# Side-chain swaps in a minibinder against a Bacteriovoracales outer membrane β-barrel

The target was an outer membrane protein β-barrel domain protein from Bacteriovoracales.

Target sequence: MILFTFASSSFAKLTTQLGFNYTTDSDTQKSFEYSKLNGALFIGASVGKKDKLYIGQNVSKYTRTDKQDGLESAEIGVLEIGPKILYYFNEDKNIFFSATWNPYAKGERKDANTNKISGWSYNVALGYHLKINRFFYLGASLNYHNLNITTETDSSNQETEVSQTFTSIFPLIELVFHFR

Starting binder sequence: DKEFIQFYQEFMFPFLTNNIENAEKEVEEDDDDDDDDEEDKEIQKFGYKLMLKLITAINEIAYDLD

Co-folded model of the target and the binder:
């Protein structure tokens, strides 16, 4: 009762944000090819009267593909779900910081075999959202992403503990919708 | 894992859905005139409905993982 009364006197602002990235690298000396694909969805509500802090839910896809001459390609694809906070440093909601914790991170590793993998991840970002109109912002962010794989399950359902860490720094292009 | 699902279902889902539903009520009750703002109200209504569908889908995924 008390929480609903307080919320009724100070309505939260709502946001939906989509992020996209595709990155490739190559090393000409080793004939090595490397690519990553990331997508993210954030749905959040503001906290406090200044509407600069948002709390909400992240759903993201992390995909990594490694290729080398004469070797099977290795693919990792992980769906990540967890809480995210986002803080705008100014009232115009341009410059922001965000932190995401995904205790759910599950997917597959594909090389010569296809194994299920699971673990957790986090992401820290700094970026800019440019206002286009009253509802829509277009943005970009620089992301530090850390994925920790702790369990791998083979095709015979044999589960083993593993310890693999993937650290990535990548940009996202963002489509941001702010609702009143 | 079970602790995350419990946190999500007990806090995150109600937090987001309650705020979205309150925002929907505010748009429906804001009937101060009939000018060209009707298009903005329709965009807001669509956005809120979409957010509720997405949050519900995420909740179903989290529940099925238990």
């Amino acid at each position: 009762m008390i929480l609903f009364t307080f919320a009724s006197s100070s309505f939260a602002k709502l946001t939906t944000q989509l992020g996209f990235n595709y990155t490739t690298d190559s090393d000409t000396q080793k004939s090595f090819e490397y690519s990553k694909l990331n997508g993210a969805l954030f749905i959040g509500a503001s906290v406090g009267k200044k509407d600069k802090l948002y709390i909400g839910q992240n759903v993201s896809k992390y995909t990594r593909t490694d290729k080398q001459d004469g070797l099977e390609s290795a693919e990792i694809g992980v769906l990540e779900i967890g809480p995210k906070i986002l803080y705008y440093f100014n009232e115009d909601k341009n410059i922001f910081f965000s932190a995401t914790w995904n205790p759910y991170a599950k997917g597959e590793r594909k090389d010569a075999n296809t194994n299920k993998i699971s673990g957790w991840s986090y992401n820290v970002a700094l970026g800019y959202h440019l206002k286009i109109n009253r509802f829509f912002y277009l943005g970009a962010s620089l992301n530090y992403h850390n994925l920790n794989i702790t369990t791998e399950t083979d095709s015979s359902n044999q589960e083993t503990e593993v310890s693999q860490t993937f650290t990535s720094i990548f940009p996202l292009i963002e489509l941001v919708f702010h609702f009143r | 894992d079970k602790e995350f699902i419990q946190f999500y279902q007990e806090f995150m889902f109600p937090f987001l859905t309650n705020n979205i539903e309150n925002a929907e009520k505010e748009v429906e009750e804001d009937d101060d005139d009939d000018d060209d703002d009707e298009e903005d109200k329709e965009i807001q209504k669509f956005g809120y409905k979409l957010m509720l569908k997405l949050i519900t889908a995420i909740n179903e995924i989290a529940y099925d993982l238990d």

All structures and binding changes described here were predicted by computation, and none was measured.

## E26K

The swap E26K, in binder helix 1, was predicted to be neutral. Lys26 kept the contact that Glu26 had made with target Phe11 and also reached target Arg180, bringing like charges together. Repulsion may have offset the added packing. The starting design remained the running best.

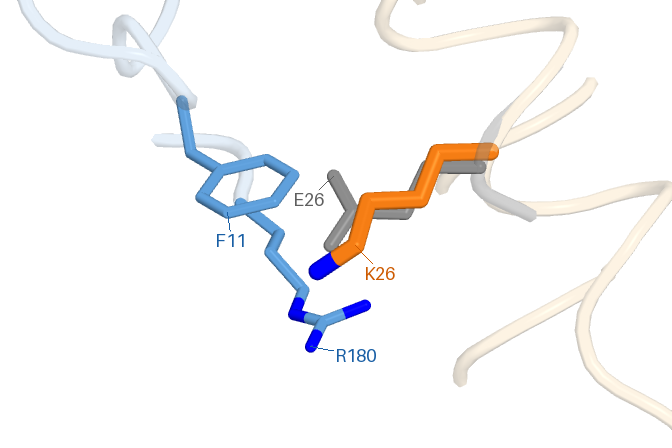
E26K beside target Phe11 and Arg180, with the old side chain in gray, the new one in orange and target residues in blue. Dashes in these pictures mark polar contacts in a single prediction; a bond that most other predictions lack is treated as absent in the text.

## N19R, A23N and L65M

Combining N19R and A23N in helix 1 with L65M in helix 2 left predicted affinity about the same. Binder Ala23 had only grazed target Leu14, whereas Asn23 lay against target Phe11 and Leu14 and hydrogen-bonded to the backbone of Ala12. Binder Arg19 stayed on target Ala12 and Ala45, and Met65 on target Tyr104. The added contacts brought no clear benefit, and the mutant was set aside.

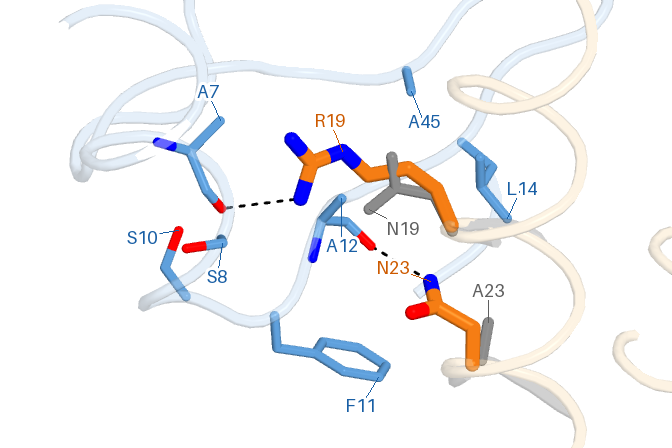
N19R and A23N with nearby target residues, including Phe11, Ala12, Leu14 and Ala45.

## A23N and Q44N

The mutant carrying A23N and the helix 2 swap Q44N was, by the model, about as likely to bind as the running best. Binder Asn23 again hydrogen-bonded to the backbone of target Ala12. Asn44 retained the glutamine's packing against target Phe135 and added a hydrogen bond to the backbone of target Arg180. Binder Tyr48, however, lost contact with target Phe179, which may have cancelled these gains. The pair was not kept.

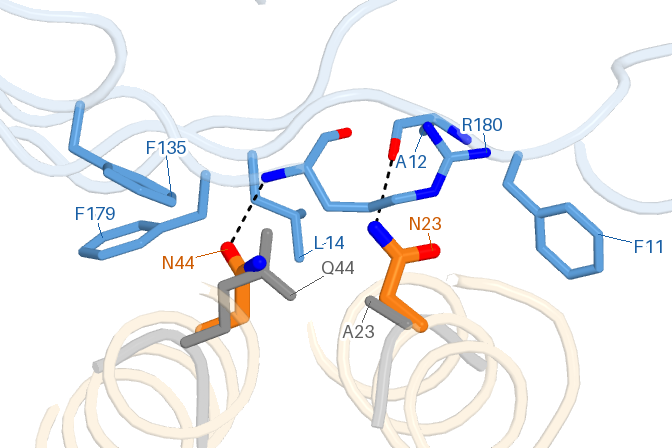
Q44N and A23N among target Phe11, Ala12, Leu14, Phe135, Phe179 and Arg180.

## Y48A

With Y48A in helix 2, predicted affinity fell. Binder Tyr48 had rested on target Leu14 and Phe179 while hydrogen-bonding to the backbone of Arg180. The mutant could not be placed reliably on the target, probably because a methyl group supplies neither the broad surface of the ring nor its hydroxyl. Tyrosine was retained.

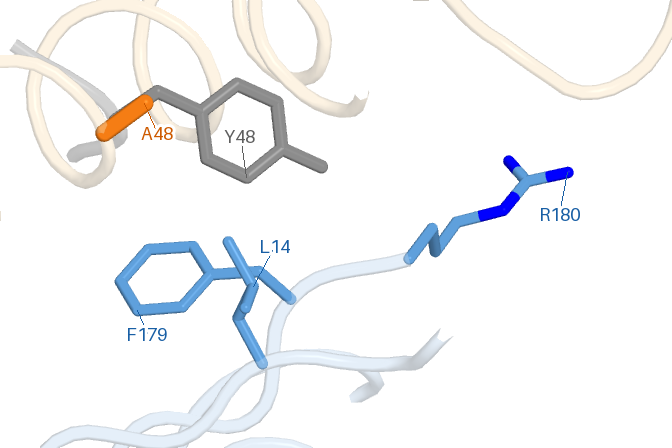
Y48A with target Leu14, Phe179 and Arg180.

## Y8F, M12L and F15A

Together, the helix 1 swaps Y8F, M12L and F15A were predicted to be deleterious. Binder Tyr8 had contacted target Gln57, Met12 had covered target Gly56 and Pro83, and Phe15 had lain on target Ala45 and Ile55. No dependable complex emerged for the mutant, which was dropped. Glycine and alanine leave low patches on a strand that shorter binder side chains may fail to fill, although no single swap could be blamed.

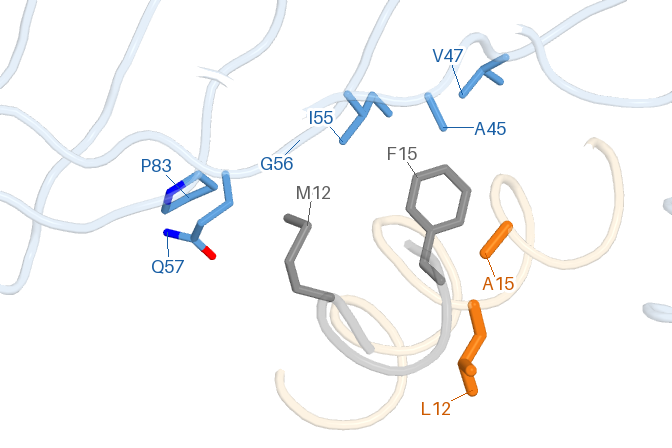
M12L and F15A, overlaid on the earlier design's pose, with target Ala45, Val47, Ile55, Gly56, Gln57 and Pro83.

## L16V, N19R and D40I

A mutant with L16V, N19R and D40I was less likely to bind, by the model, and was discarded. Its binding mode was uncertain. In the running best, binder Leu16 sat over target Gly44 and Gly56, and Asp40 in helix 2 touched target Phe135 and formed a salt bridge with Arg134. Valine has less reach than leucine and suits helices less well, while isoleucine cannot pair with a charge. Since N19R had been tolerated earlier, the other swaps were the likelier causes.

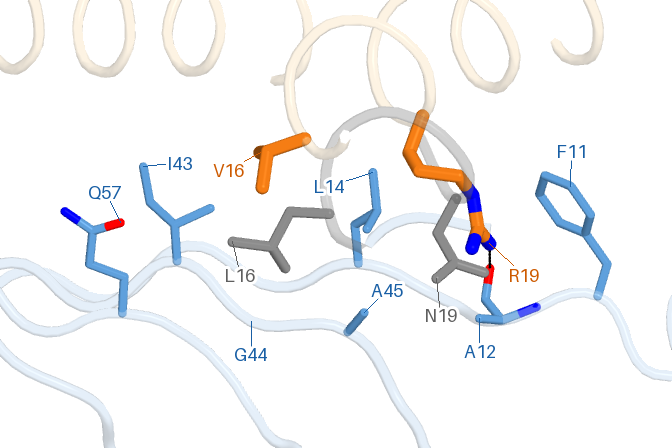
N19R and L16V near target Phe11, Ala12, Leu14, Ile43, Gly44, Ala45 and Gln57.

## N19R, A23N and Q44N

Predicted affinity rose when N19R, A23N and Q44N were combined. Binder Arg19 kept its packing on target Ala12 and Ala45 and added a hydrogen bond to Ser9. Binder Asn23 bonded to the target backbone at both Ala12 and Arg180, and Asn44 also bonded to that of Arg180. Elsewhere, binder Asp1 gained a salt bridge with target Lys106, Phe4 reached target Tyr104 and Phe7 reached target Pro83, although Tyr48 again lost target Phe179.

Each swap had already appeared in a neutral mutant, so the benefit seemed to depend on the combination, perhaps because the asparagine amides could now engage the exposed target backbone more fully. This mutant became the running best.

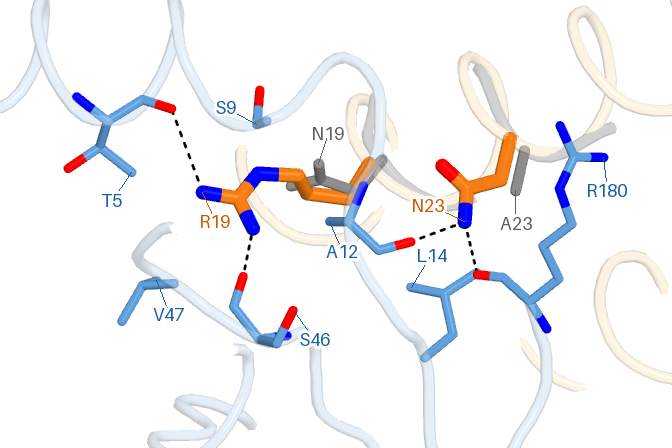
N19R and A23N with target Thr5, Ser9, Ala12, Leu14, Ser46, Val47 and Arg180.

## Y8L

Y8L, in helix 1, was predicted to be beneficial. Binder Tyr8 had packed against target Gln57, whereas Leu8 only brushed target Gln57 and Ile81, so its own contacts did not explain the gain. Binder Phe4 picked up contact with target Pro83, suggesting that the smaller, helix-favoring leucine let this end of the helix settle better. The swap was carried forward.

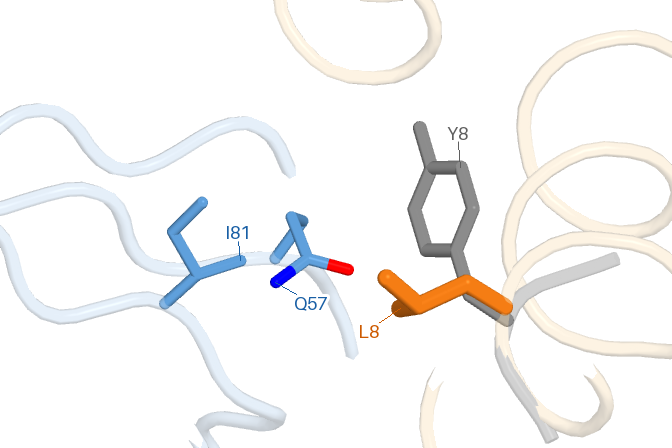
Y8L beside target Gln57 and Ile81.

## D40W and L65R

The helix 2 pair D40W and L65R lowered predicted affinity sharply. Binder Trp40 still lay against target Arg134 and Phe135, but the salt bridge was gone. Binder Arg65 stayed on target Tyr104, added a hydrogen bond to it and bonded through its backbone to target Lys106. Meanwhile binder Phe4, Asn23 and Glu26 lost packing on target Pro83, Arg180 and Phe11, respectively. The missing charge pair was a plausible cause, though neither swap was tested alone. Both were rejected.

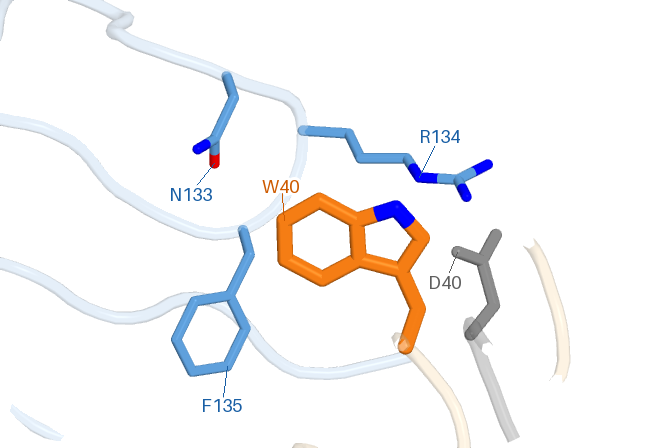
D40W against target Asn133, Arg134 and Phe135.

## D30E and L65M

With D30E and L65M, the binder was more likely to bind, by the model. Asp30 in helix 1 had made no lasting contact, but Glu30, one methylene longer, formed a salt bridge with target Arg180. Flexible Met65 spread across target Leu79, Tyr104 and Lys106, where leucine had met only Tyr104. L65M had earlier been part of a neutral mutant, which hinted at a role for the salt bridge without isolating it. Both swaps entered the running best.

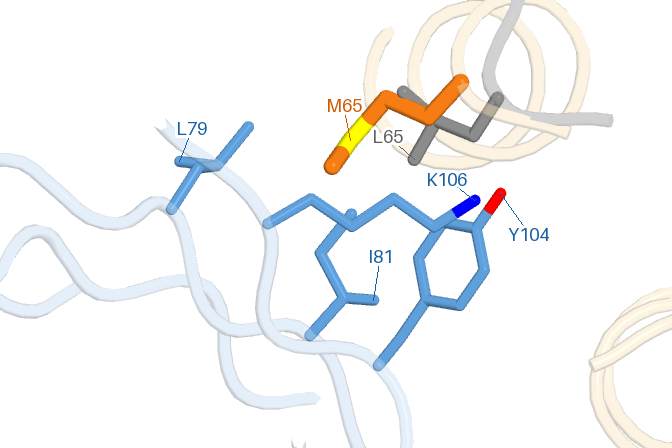
L65M with target Leu79, Ile81, Tyr104 and Lys106.

## F11Y and D32P

The binder swaps F11Y and D32P, both in helix 1, raised predicted affinity. Neither position held a steady contact with the target before or after, and the only gain was between binder Leu16 and target Ile43. An indirect effect on the binder's shape was possible, but the contacts offered little explanation. The mutant became the running best.

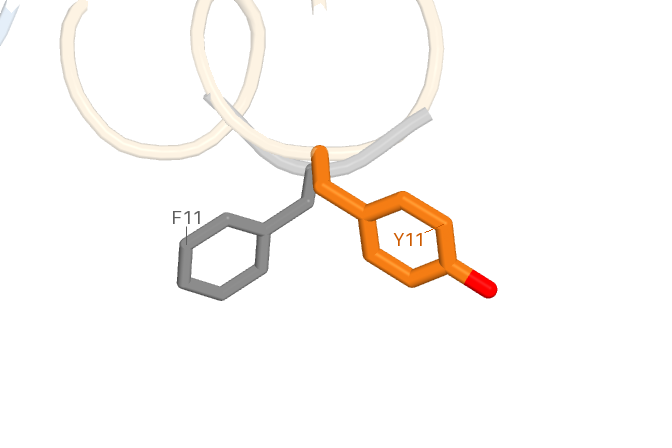
The binder swap F11Y, with no target residue near enough to be drawn.

## I20N

I20N, in helix 1, was predicted to be strongly deleterious. Binder Ile20 had packed against target Leu14, and the mutant had no reliable bound arrangement. Asparagine had been accommodated at nearby position 23, where it found backbone partners, but here it probably put a polar amide against a hydrophobic side chain. Isoleucine stayed.

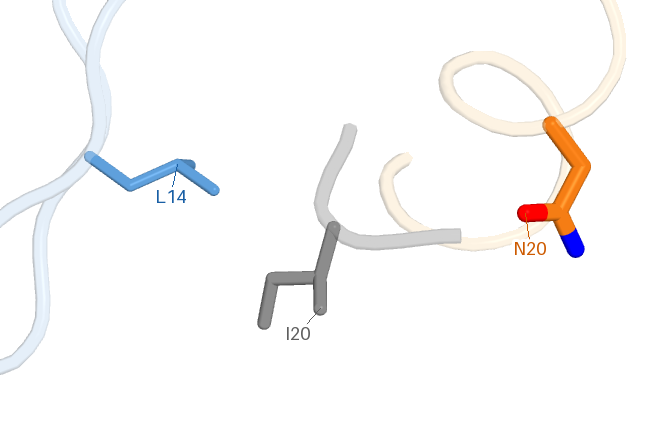
I20N, overlaid on the earlier design's pose, beside target Leu14.

## K45L and I61M

Predicted affinity fell steeply with the helix 2 swaps K45L and I61M. Binder Lys45 had no persistent target partner and Ile61 only skimmed target Leu79, so the old contacts did not account for the loss. The mutant's placement was too uncertain to show new ones, and it was not kept.

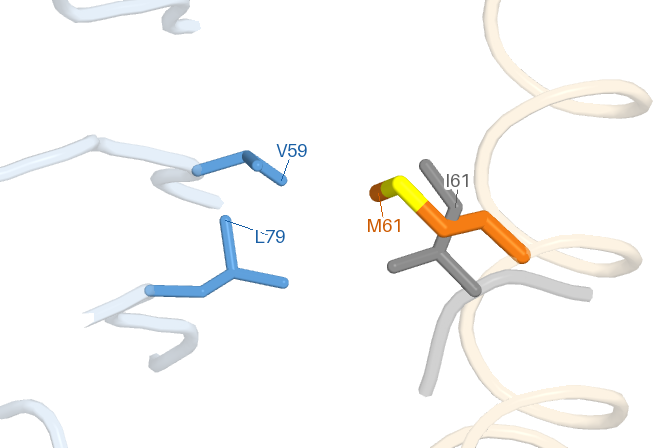
I61M near target Val59 and Leu79.

## Q9N and K45L

Pairing Q9N in helix 1 with K45L made binding far less likely, by the model. Neither binder position had steadily touched the target, and no trustworthy complex was obtained. K45L was shared with the preceding mutant, so replacing a presumably exposed charge with a hydrophobic group may have been harmful, but Q9N could also have contributed. The running best was unchanged.

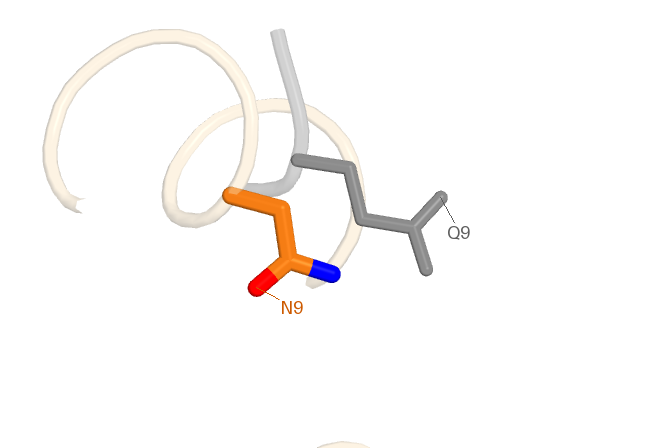
Q9N, overlaid on the earlier design's pose, with no target residue near enough to be drawn.

## Q9N and L16V

The mutant with Q9N and L16V showed a large drop in predicted affinity and was discarded. It could not be positioned with confidence. Binder Gln9 had made no steady contact, whereas Leu16 had covered target Ile43 and Gly44, which valine may be too short to do. Each swap had now appeared in two unfavorable mutants, but never alone, so their shares remained unresolved.

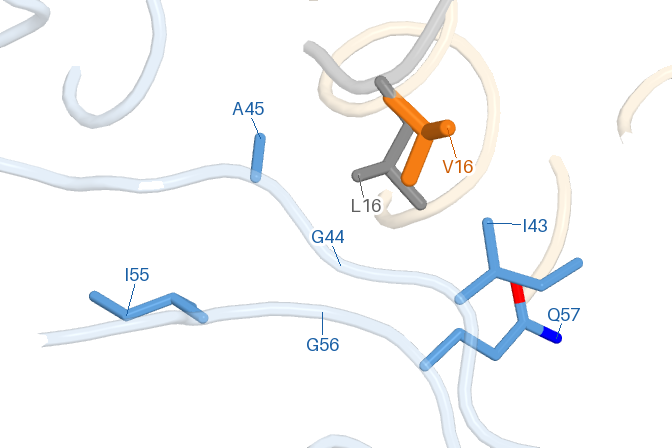
L16V with target Ile43, Gly44, Ala45, Ile55, Gly56 and Gln57.

## D1F and L8A

D1F, in the binder's N-terminal loop, and L8A were together predicted to be highly deleterious. Phenylalanine could not replace the salt bridge from Asp1 to target Lys106. Binder Leu8 had touched target Gln57 and Ile81 only lightly, though alanine may have removed useful bulk. With no reliable structure of the complex, both explanations stayed tentative, and neither swap was adopted.

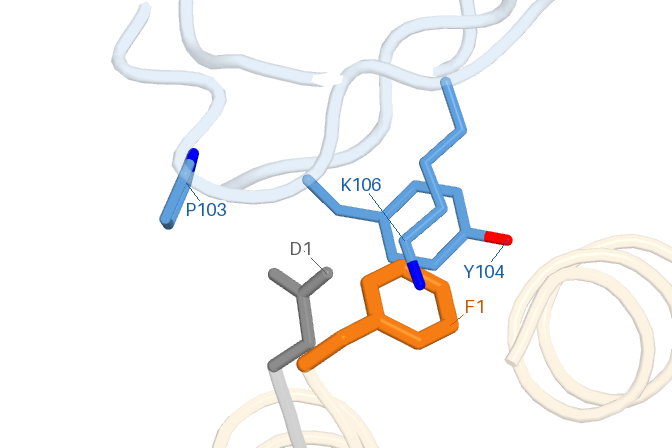
D1F, overlaid on the earlier design's pose, with target Pro103, Tyr104 and Lys106.

## N22D and D64A

N22D in helix 1 and D64A in helix 2 left predicted affinity essentially unchanged. Neither binder position engaged the target steadily in either form, consistent with sites that tolerate a change of charge. The running best was retained.

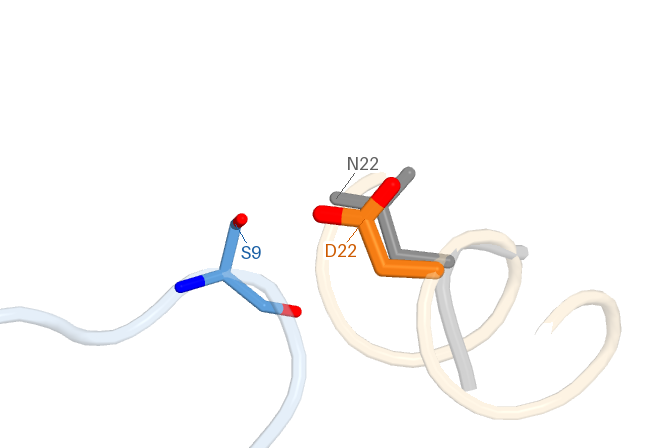
N22D near target Ser9.

## Y8L, F11Y, N19R, A23N, D30E, D32P, Q44N and L65M combined

The best design overall carried these eight swaps. By the model, it was far more likely to bind than the starting design, and its interface was predicted with confidence.

Final binder sequence: DKEFIQFLQEYMFPFLTNRIENNEKEVEEEDPDDDDDEEDKEINKFGYKLMLKLITAINEIAYDMD

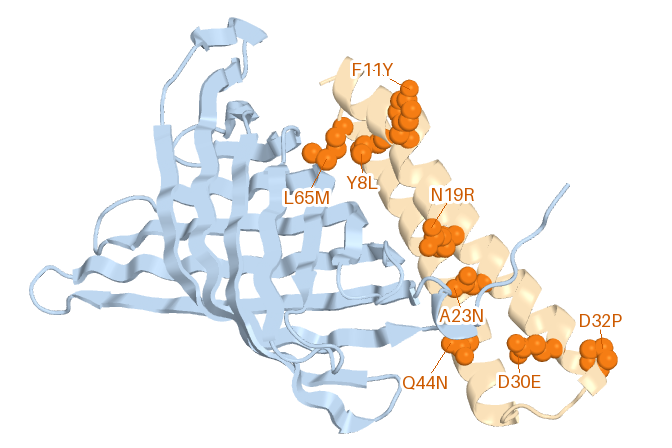
The whole final complex, with the target in pale blue, the binder in pale orange and side chains that differ from the start as orange spheres.

The predictions favored a binder that covered the target's strands with sizeable hydrophobic side chains. In helix 1, Phe4 lay over target Ile81 to Pro83, Pro103 and Tyr104. Binder Met12, Phe15 and Leu16 covered the low surface around target Gly56, Ala45 and Gly44, and Ile20 met target Leu14. In helix 2, Tyr48 and Met51 also converged on target Leu14, Leu54 and Ile55 on target Ile43, Ile58 on target Gln57 and Val59, and Met65 on target Leu79 and Tyr104. Single swaps supported a hydrophobic residue at binder position 20, tyrosine over alanine at 48 and leucine over tyrosine at 8.

Around this core, the predictions favored polar groups with definite partners. Binder Asn23 and Asn44, in company with Arg19, bonded to the target's loop backbone, while acidic residues at binder positions 1, 30 and 40 paired with target Lys106, Arg180 and Arg134, respectively. The predictions disfavored mutants that trimmed the core side chains, made position 20 polar or replaced a salt-bridging acid with a hydrophobic residue, although much of that evidence came from combined swaps. Positions without steady target contact also mattered: F11Y with D32P was favored, whereas every mutant containing Q9N or K45L was strongly disfavored.